# Minibinder variants against the bacterial helicase RecG

Target, from ATP-dependent DNA helicase RecG: MDSKEIKQLIQNGEKIDVEFKESKNALTKDVFDTVCSFNNRNGGHILLGVNDKREIVGVSKDKVDKVIKEFTTAINNPQKMYPPLYLLPEVFDIDEKKVIYIKVPEGYQVCRHNGRIWDRSYEGGINITDHSELVYKLYARKQGSYFVIWKRQLYYVRSSAAQNRCDI

Starting binder, 78 residues: DEMIEEFIELYEIYFKYAKNSTTPDAKKLHLLLLLLAAYNDNAEDTMSRRKKRRYRRKQRRTLKKIRKLARKIQRENQ

This is the structural model for those sequences.
């Protein structure tokens, strides 16, 4: 990803797989719901420092490192994001402003943020936690991945025989 | 760990005998396996010991139903 590609994402606007967050001085908490929803669906792109009018407002220069640290700390914490995610935000200088880019991959397990399940709809993120049919449809989409996940987990347990009772 | 081994065995029965079947038993096995995955995730996600115990109990009950149904389907396809 380079600055030219970032400008193109901004020009094309928000989509089912692209979200802008102003986040000039701090993360908004809804950014993690967006991460969860992209991970549950086909993945997506998050741009921090861009408003909903496609304007680059920038993340304050002195806040960039704090915003990145807060983001990575939260998604790595299984008490906040389950399963934990390991994403690397990238910083770009565009029009003398800082833009933070986050690529969220499609996940292999149903993702939860603070115990809530977020999916994507055409209108953006949707909380499906209390909609059992939508939750079951999400699990159905990932059923093959769960089989692979559990086979890998058993392999590691058997490789760590007797002395290491590792539960994943 | 024993639970993980059992999950794999039950999924293999499902894939071999039930995945492409439209019988009520095959559809029920599919739904129970999805429920099992959801209870496992809920048990792993919660910080409450009480809620964790409830999800693990639901998981065990669901697993009992899956075993019985999977054995039935397996016998019917031998």
């Amino acid at each position: 990803m380079d600055s030219k590609e970032i400008k193109q994402l901004i020009q094309n606007g928000e989509k089912i797989d692209v979200e802008f967050k102003e986040s000039k001085n701090a993360l908004t908490k809804d950014v993690f719901d967006t991460v969860c929803s992209f991970n549950n669906r086909n993945g997506g792109h998050i741009l921090l420092g861009v408003n909903d009018k496609r304007e680059i407002v920038g993340v304050s220069k002195d806040k960039v490192d704090k915003v990145i640290k807060e983001f990575t700390t939260a998604i790595n914490n299984p008490q906040k994001m389950y399963p934990p995610l390991y994403l690397l935000p990238e910083v770009f200088d565009i029009d003398e402003k800082k833009v933070i880019y986050i690529k969220v991959p499609e996940g292999y397990q149903v993702c939860r943020h603070n115990g809530r399940i977020w999916d994507r709809s055409y209108e953006g993120g949707i909380n499906i936690t209390d909609h059992s049919e939508l939750v079951y449809k999400l699990y159905a989409r990932k059923q093959g991945s769960y089989f692979v996940i559990w086979k890998r987990q058993l392999y590691y347990v058997r490789s760590s025989a007797a002395q290491n009772r590792c539960d994943i | 760990d024993e639970m993980i081994e059992e999950f794999i065995e039950l999924y293999e029965i499902y894939f071999k005998y039930a995945k492409n079947s439209t019988t009520p038993d095959a559809k029920k096995l599919h739904l129970l396996l999805l429920l099992l995955a959801a209870y496992n995730d809920n048990a792993e996600d919660t910080m409450s010991r009480r809620k964790k115990r409830r999800y693990r109990r639901k998981q065990r009950r669901t697993l009992k139903k899956i075993r019985k149904l999977a054995r039935k389907i397996q016998r019917e396809n031998q």

The site combined a helical stretch of the target, from V135 to R158, with loop residues including Y82, Q109 and R112. Binder helix 1 lay against target F147, W150 and L154, while helix 2 ran past Q143 and Y139 toward the loops. All structures and binding outcomes here were computed, and none was measured. Each candidate carried swaps in the binder and was compared with the best design so far.

1. I8->V outperformed the start in silico and was kept. In helix 1, valine touched the same target residues as isoleucine had: W150, K151 and L154. Binder Y14 also gained packing and a hydrogen bond with target Q143, so the smaller side chain may have let the helix settle more comfortably.

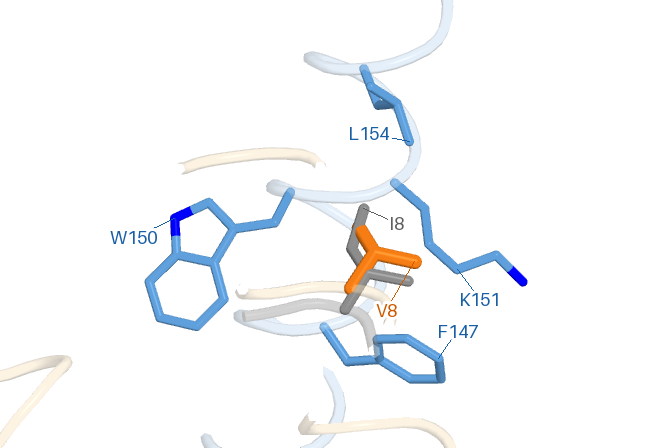
I8->V beside target W150, K151 and L154, with the old side chain gray, the new one orange and target residues blue. In every panel, a dashed line is a polar contact in that particular model; the discussion ignores those that don't recur across predictions.

2. D45->A was predicted to be beneficial and was carried forward. This helix 2 position kept its contact with target Y82 but left R112, and binder E5 lost its salt bridge to target R158. These losses do not readily explain the gain.

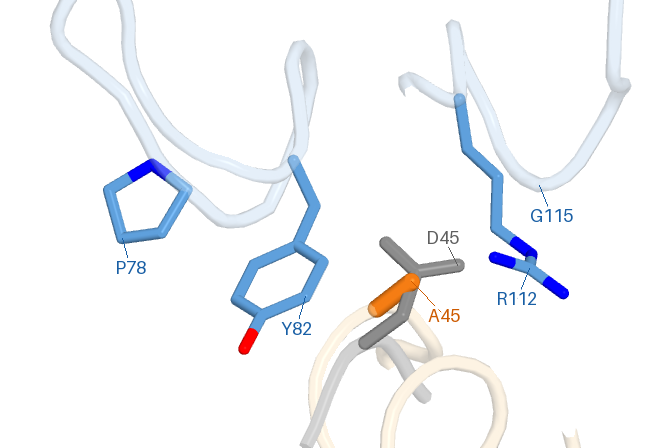
D45->A with target Y82 and R112.

3. E12->D + N42->F was predicted to be strongly deleterious and was dropped. Binder E12 had rested against target F147, and N42 had hydrogen-bonded to target R112. The candidate could not be placed reliably, leaving its contacts unknown. Phenylalanine cannot supply that hydrogen bond, but either swap could have been responsible.

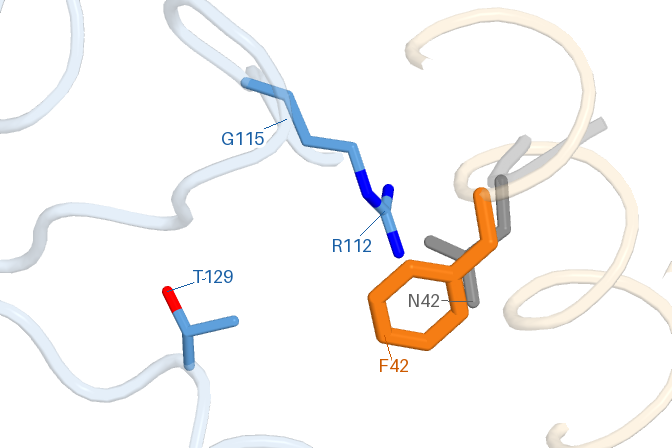
N42->F near target R112, overlaid on the earlier design's pose.

4. E5->Y + V8->L underperformed in silico and was set aside. Tyrosine lost the glutamate's contact with target L154, and leucine only grazed target R158, away from the patch valine had occupied. The binder shifted, and its E12 and F15 left target F147. Leucine may have fitted that patch poorly, though it was not tested alone.

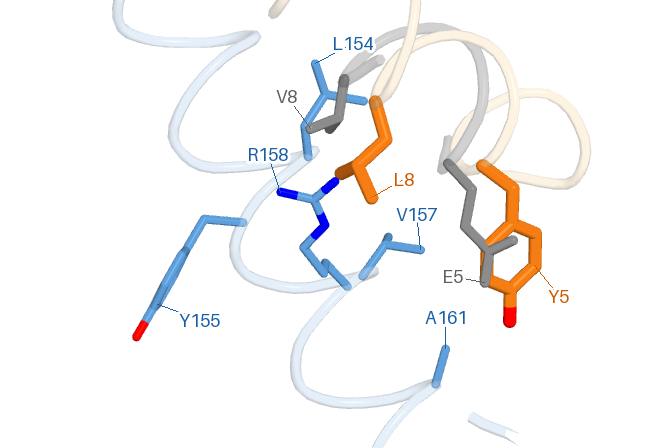
E5->Y + V8->L near target L154 and R158, with the old binder overlaid on the new pose.

5. For D41->E + A45->F, predicted affinity was far lower, and neither swap was kept. In helix 2, D41 had hydrogen-bonded to target Q109, Y139 and Y146 and formed a salt bridge with R112. Glutamate retained only Y139 and R112 as partners, while phenylalanine lay against target Y82 and R112 in a shifted pose. The longer acid plausibly disrupted the polar network, although bulk at 45 may have contributed.

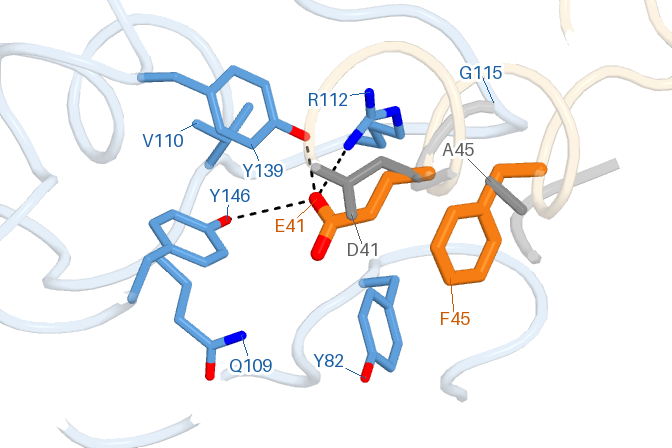
D41->E + A45->F among target Y82, Q109, R112, Y139 and Y146.

6. E44->N was predicted to be neutral, so E44 stayed. Near the end of helix 2, asparagine preserved the packing against target Y82 and added a hydrogen bond to it, and binder E5 regained its salt bridge. Such polar contacts may barely repay the cost of displacing water.

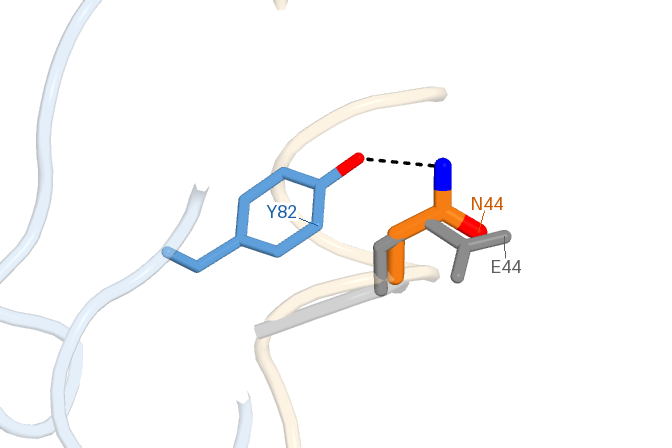
E44->N beside target Y82.

7. E5->D + H30->Y underperformed by a wide margin in silico and was discarded. Aspartate traded packing on target L154 for a salt bridge with R158, while tyrosine, like histidine, hydrogen-bonded to target Q143. Binder V8 lost target W150 and K151, and binder E12 lost target F147. Looser helix 1 packing is a possible cause, attributable to neither swap alone.

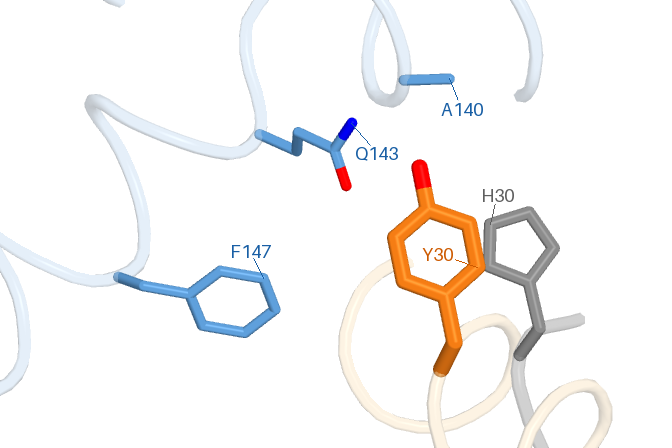
H30->Y with target A140, Q143 and F147.

8. With L35->A + A38->I, predicted affinity was higher, and both helix 2 swaps were kept. Binder A38 had touched only target Y139, whereas isoleucine also reached V135 and Y136. Binder L35 had by then no stable contact, but alanine there met target Y136. Together, the swaps probably matched this hydrophobic surface more closely.

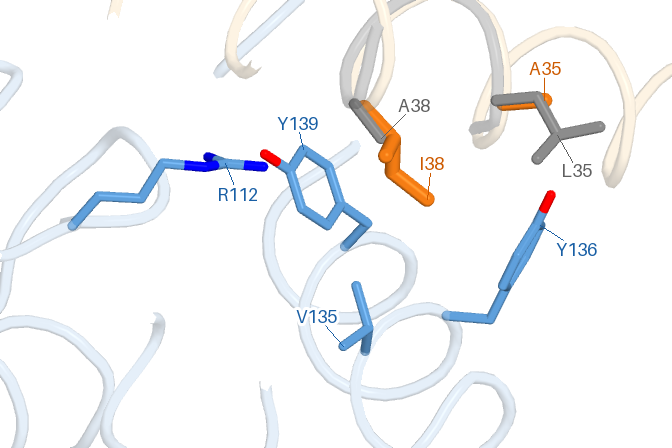
L35->A + A38->I beside target V135, Y136 and Y139.

9. I38->Y + A45->Y was predicted to be harmful and was not adopted. Tyrosine at 38 held target V135 and Y139 but lost Y136. Tyrosine at 45 added a hydrogen bond to the target's G115 backbone, yet binder D41 and E44 both came away from target Y82. One or both rings may have been too bulky for the existing packing.

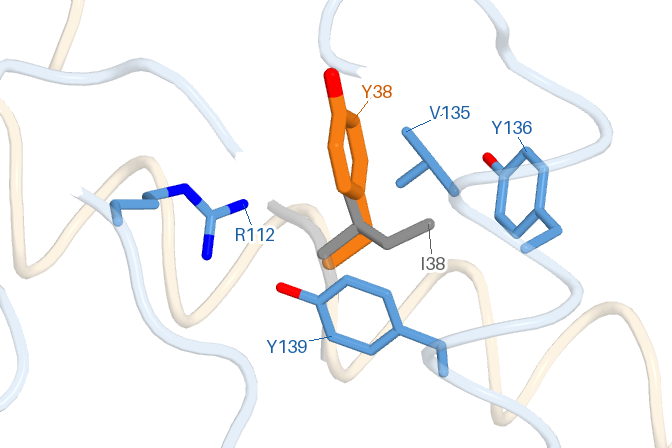
I38->Y with target V135, Y136 and Y139.

10. A37->T + N42->L gave much lower predicted affinity and was dropped. Binder A37 had sat against target Y139 and Y146, and N42 had bonded to target R112. Neither replacement made a lasting contact, and the binder moved, separating its Y14 from target Q143 and its I38 from target V135. Threonine's branching near the backbone or leucine's inability to hydrogen-bond through its side chain could account for this.

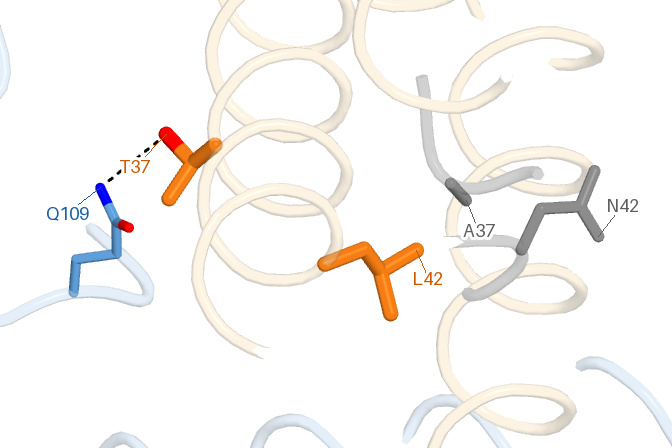
A37->T + N42->L near target Q109, with the old binder overlaid on the new pose.

11. L36->F + A37->N outperformed the best design so far in silico and replaced it. Phenylalanine reached target W150 from a position where leucine had lacked a consistent partner. Asparagine kept alanine's contacts with target Y139 and Y146 and hydrogen-bonded to W150. Binder Y11 gained hydrogen bonds to target Q143 as binder Y14 and L34 left it. Engaging both the tryptophan's ring surface and its NH may explain the pair's benefit.

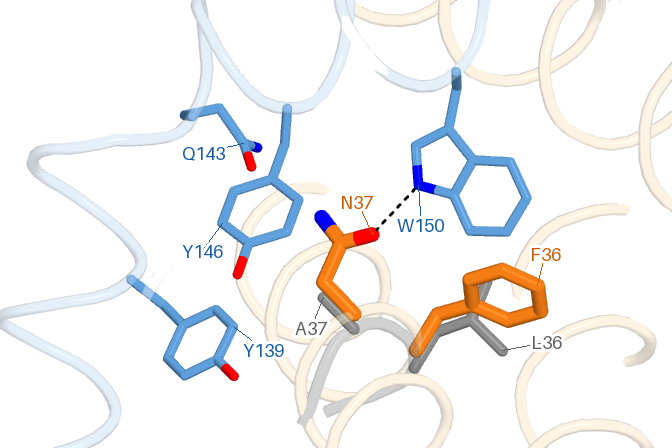
L36->F + A37->N among target Y139, Q143, Y146 and W150.

12. D1->N left predicted affinity about the same and was not kept. At the binder's N-terminus, aspartate had leaned on target V157, which asparagine only brushed. Neither that contact nor the charge seemed to matter much.

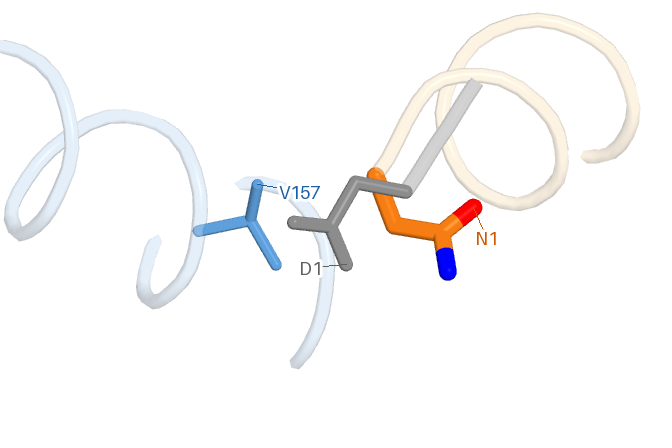
D1->N beside target V157.

13. N42->T was predicted to be harmless, with no gain, so N42 remained. Threonine's hydroxyl preserved the hydrogen bond to target R112. A preference for small polar residues here would also fit the phenylalanine and leucine candidates, although each of those carried a second swap.

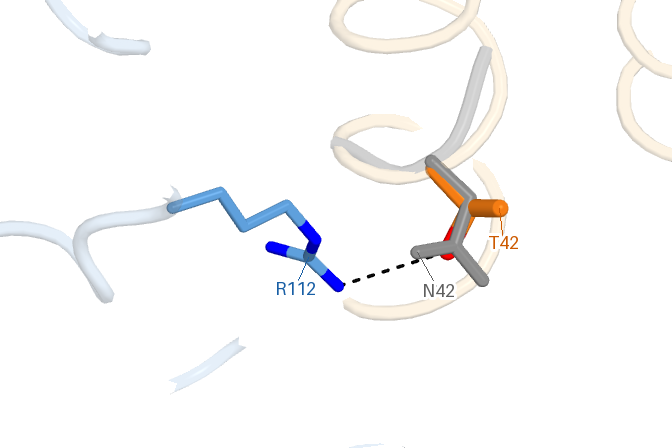
N42->T with target R112.

14. H30->Y + L33->H was predicted to be deleterious and was set aside. Before and after, position 30 packed against target Q143 and position 33 scarcely reached it, while binder L34 gained a contact there. The contacts leave the decline unexplained, though both candidates containing Y30 lost ground.

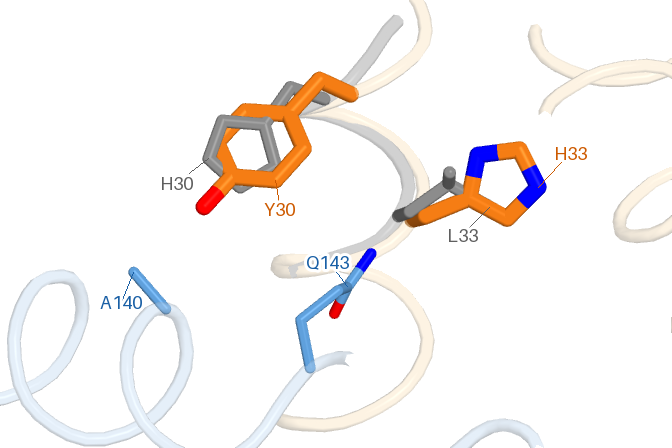
H30->Y + L33->H near target A140 and Q143.

15. E44->M performed about as well in silico as the best design so far, which was retained. Methionine lay against target Y82 as glutamate had. Together with the asparagine result, this suggested that position 44 did not need a charge.

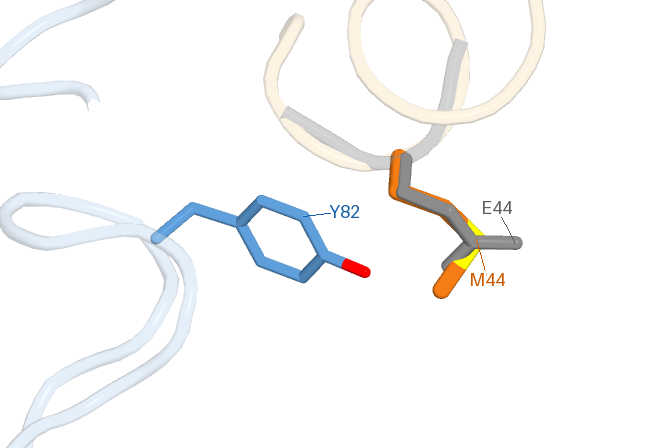
E44->M beside target Y82.

16. F7->S + Y11->S was predicted to be very harmful and was discarded. Both helix 1 rings had contacted target W150, and binder Y11 had also packed against target F147 and hydrogen-bonded to Q143. No dependable binding pose emerged with the serines, which were probably too small to replace the aromatic surface. The separate roles of the two swaps remained unresolved.

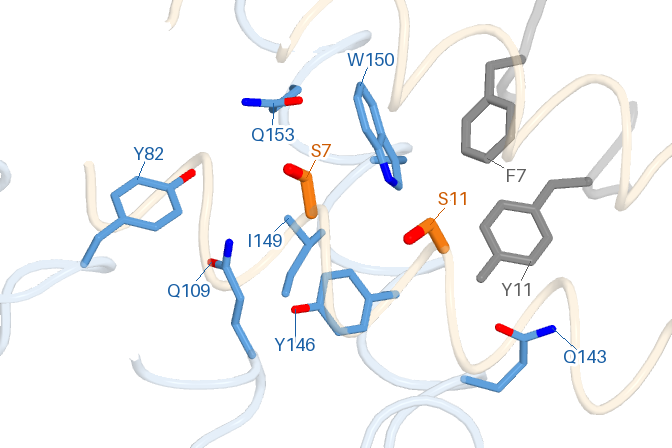
F7->S + Y11->S near target Q143 and W150, overlaid on the earlier design's pose.

17. E5->A + L31->A was predicted to be neutral and was not carried forward. Alanine at 5 still touched target L154 but gave up the salt bridge to R158, which was present again in the best design so far. Position 31 only skimmed target Y136 with either side chain. The salt bridge therefore appeared dispensable.

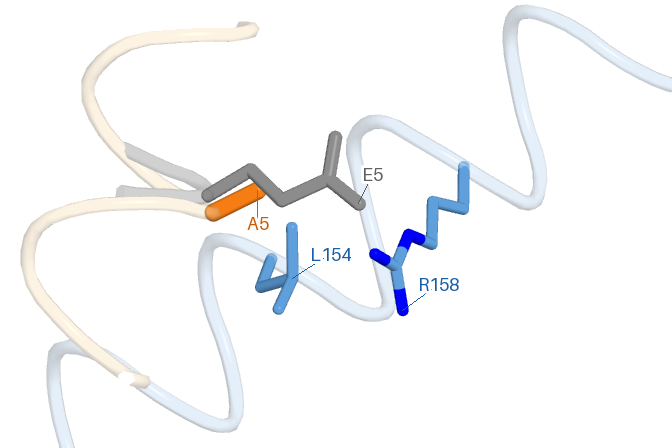
E5->A with target L154 and R158.

The best design overall was candidate 11, carrying I8->V + L35->A + L36->F + A37->N + A38->I + D45->A. It far outperformed the start in silico, and its interface was modelled with confidence.

Final sequence: DEMIEEFVELYEIYFKYAKNSTTPDAKKLHLLLLAFNIYNDNAEATMSRRKKRRYRRKQRRTLKKIRKLARKIQRENQ

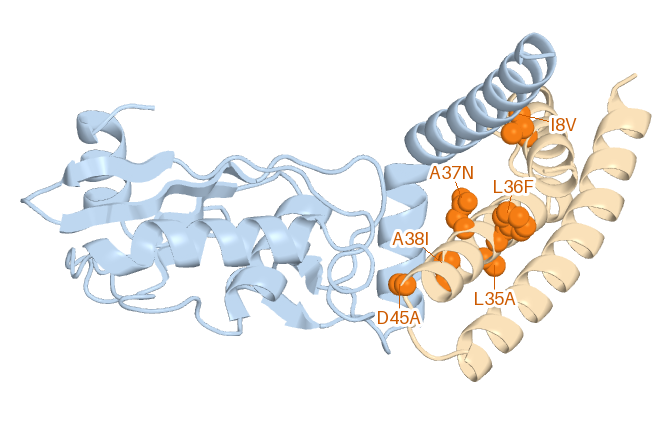
The final complex, with the target pale blue, the binder pale orange and side chains that differ from the start as orange spheres.

## What the predictions favor

On helix 1, the predictions favored aromatic F7 and Y11 against target W150, and a compact valine at 8 beside target W150, K151 and L154. On helix 2, they favored F36 paired with N37, offering target W150 both packing and a hydrogen bond, and A35 paired with I38 over target V135, Y136 and Y139. Toward the target's loops, the preferred residues were aspartate at 41 for its polar network, a small hydrogen-bonding side chain at 42 for target R112, and alanine at 45.

Binder positions 1, 31 and 44 tolerated the swaps tried, and position 5 accepted alanine. The swaps to avoid were all tested in pairs, so individual blame is uncertain. They included serines at 7 and 11, leucine at 8, tyrosine at 30 or 38, threonine at 37, glutamate at 41, hydrophobic residues at 42 and aromatic rings at 45.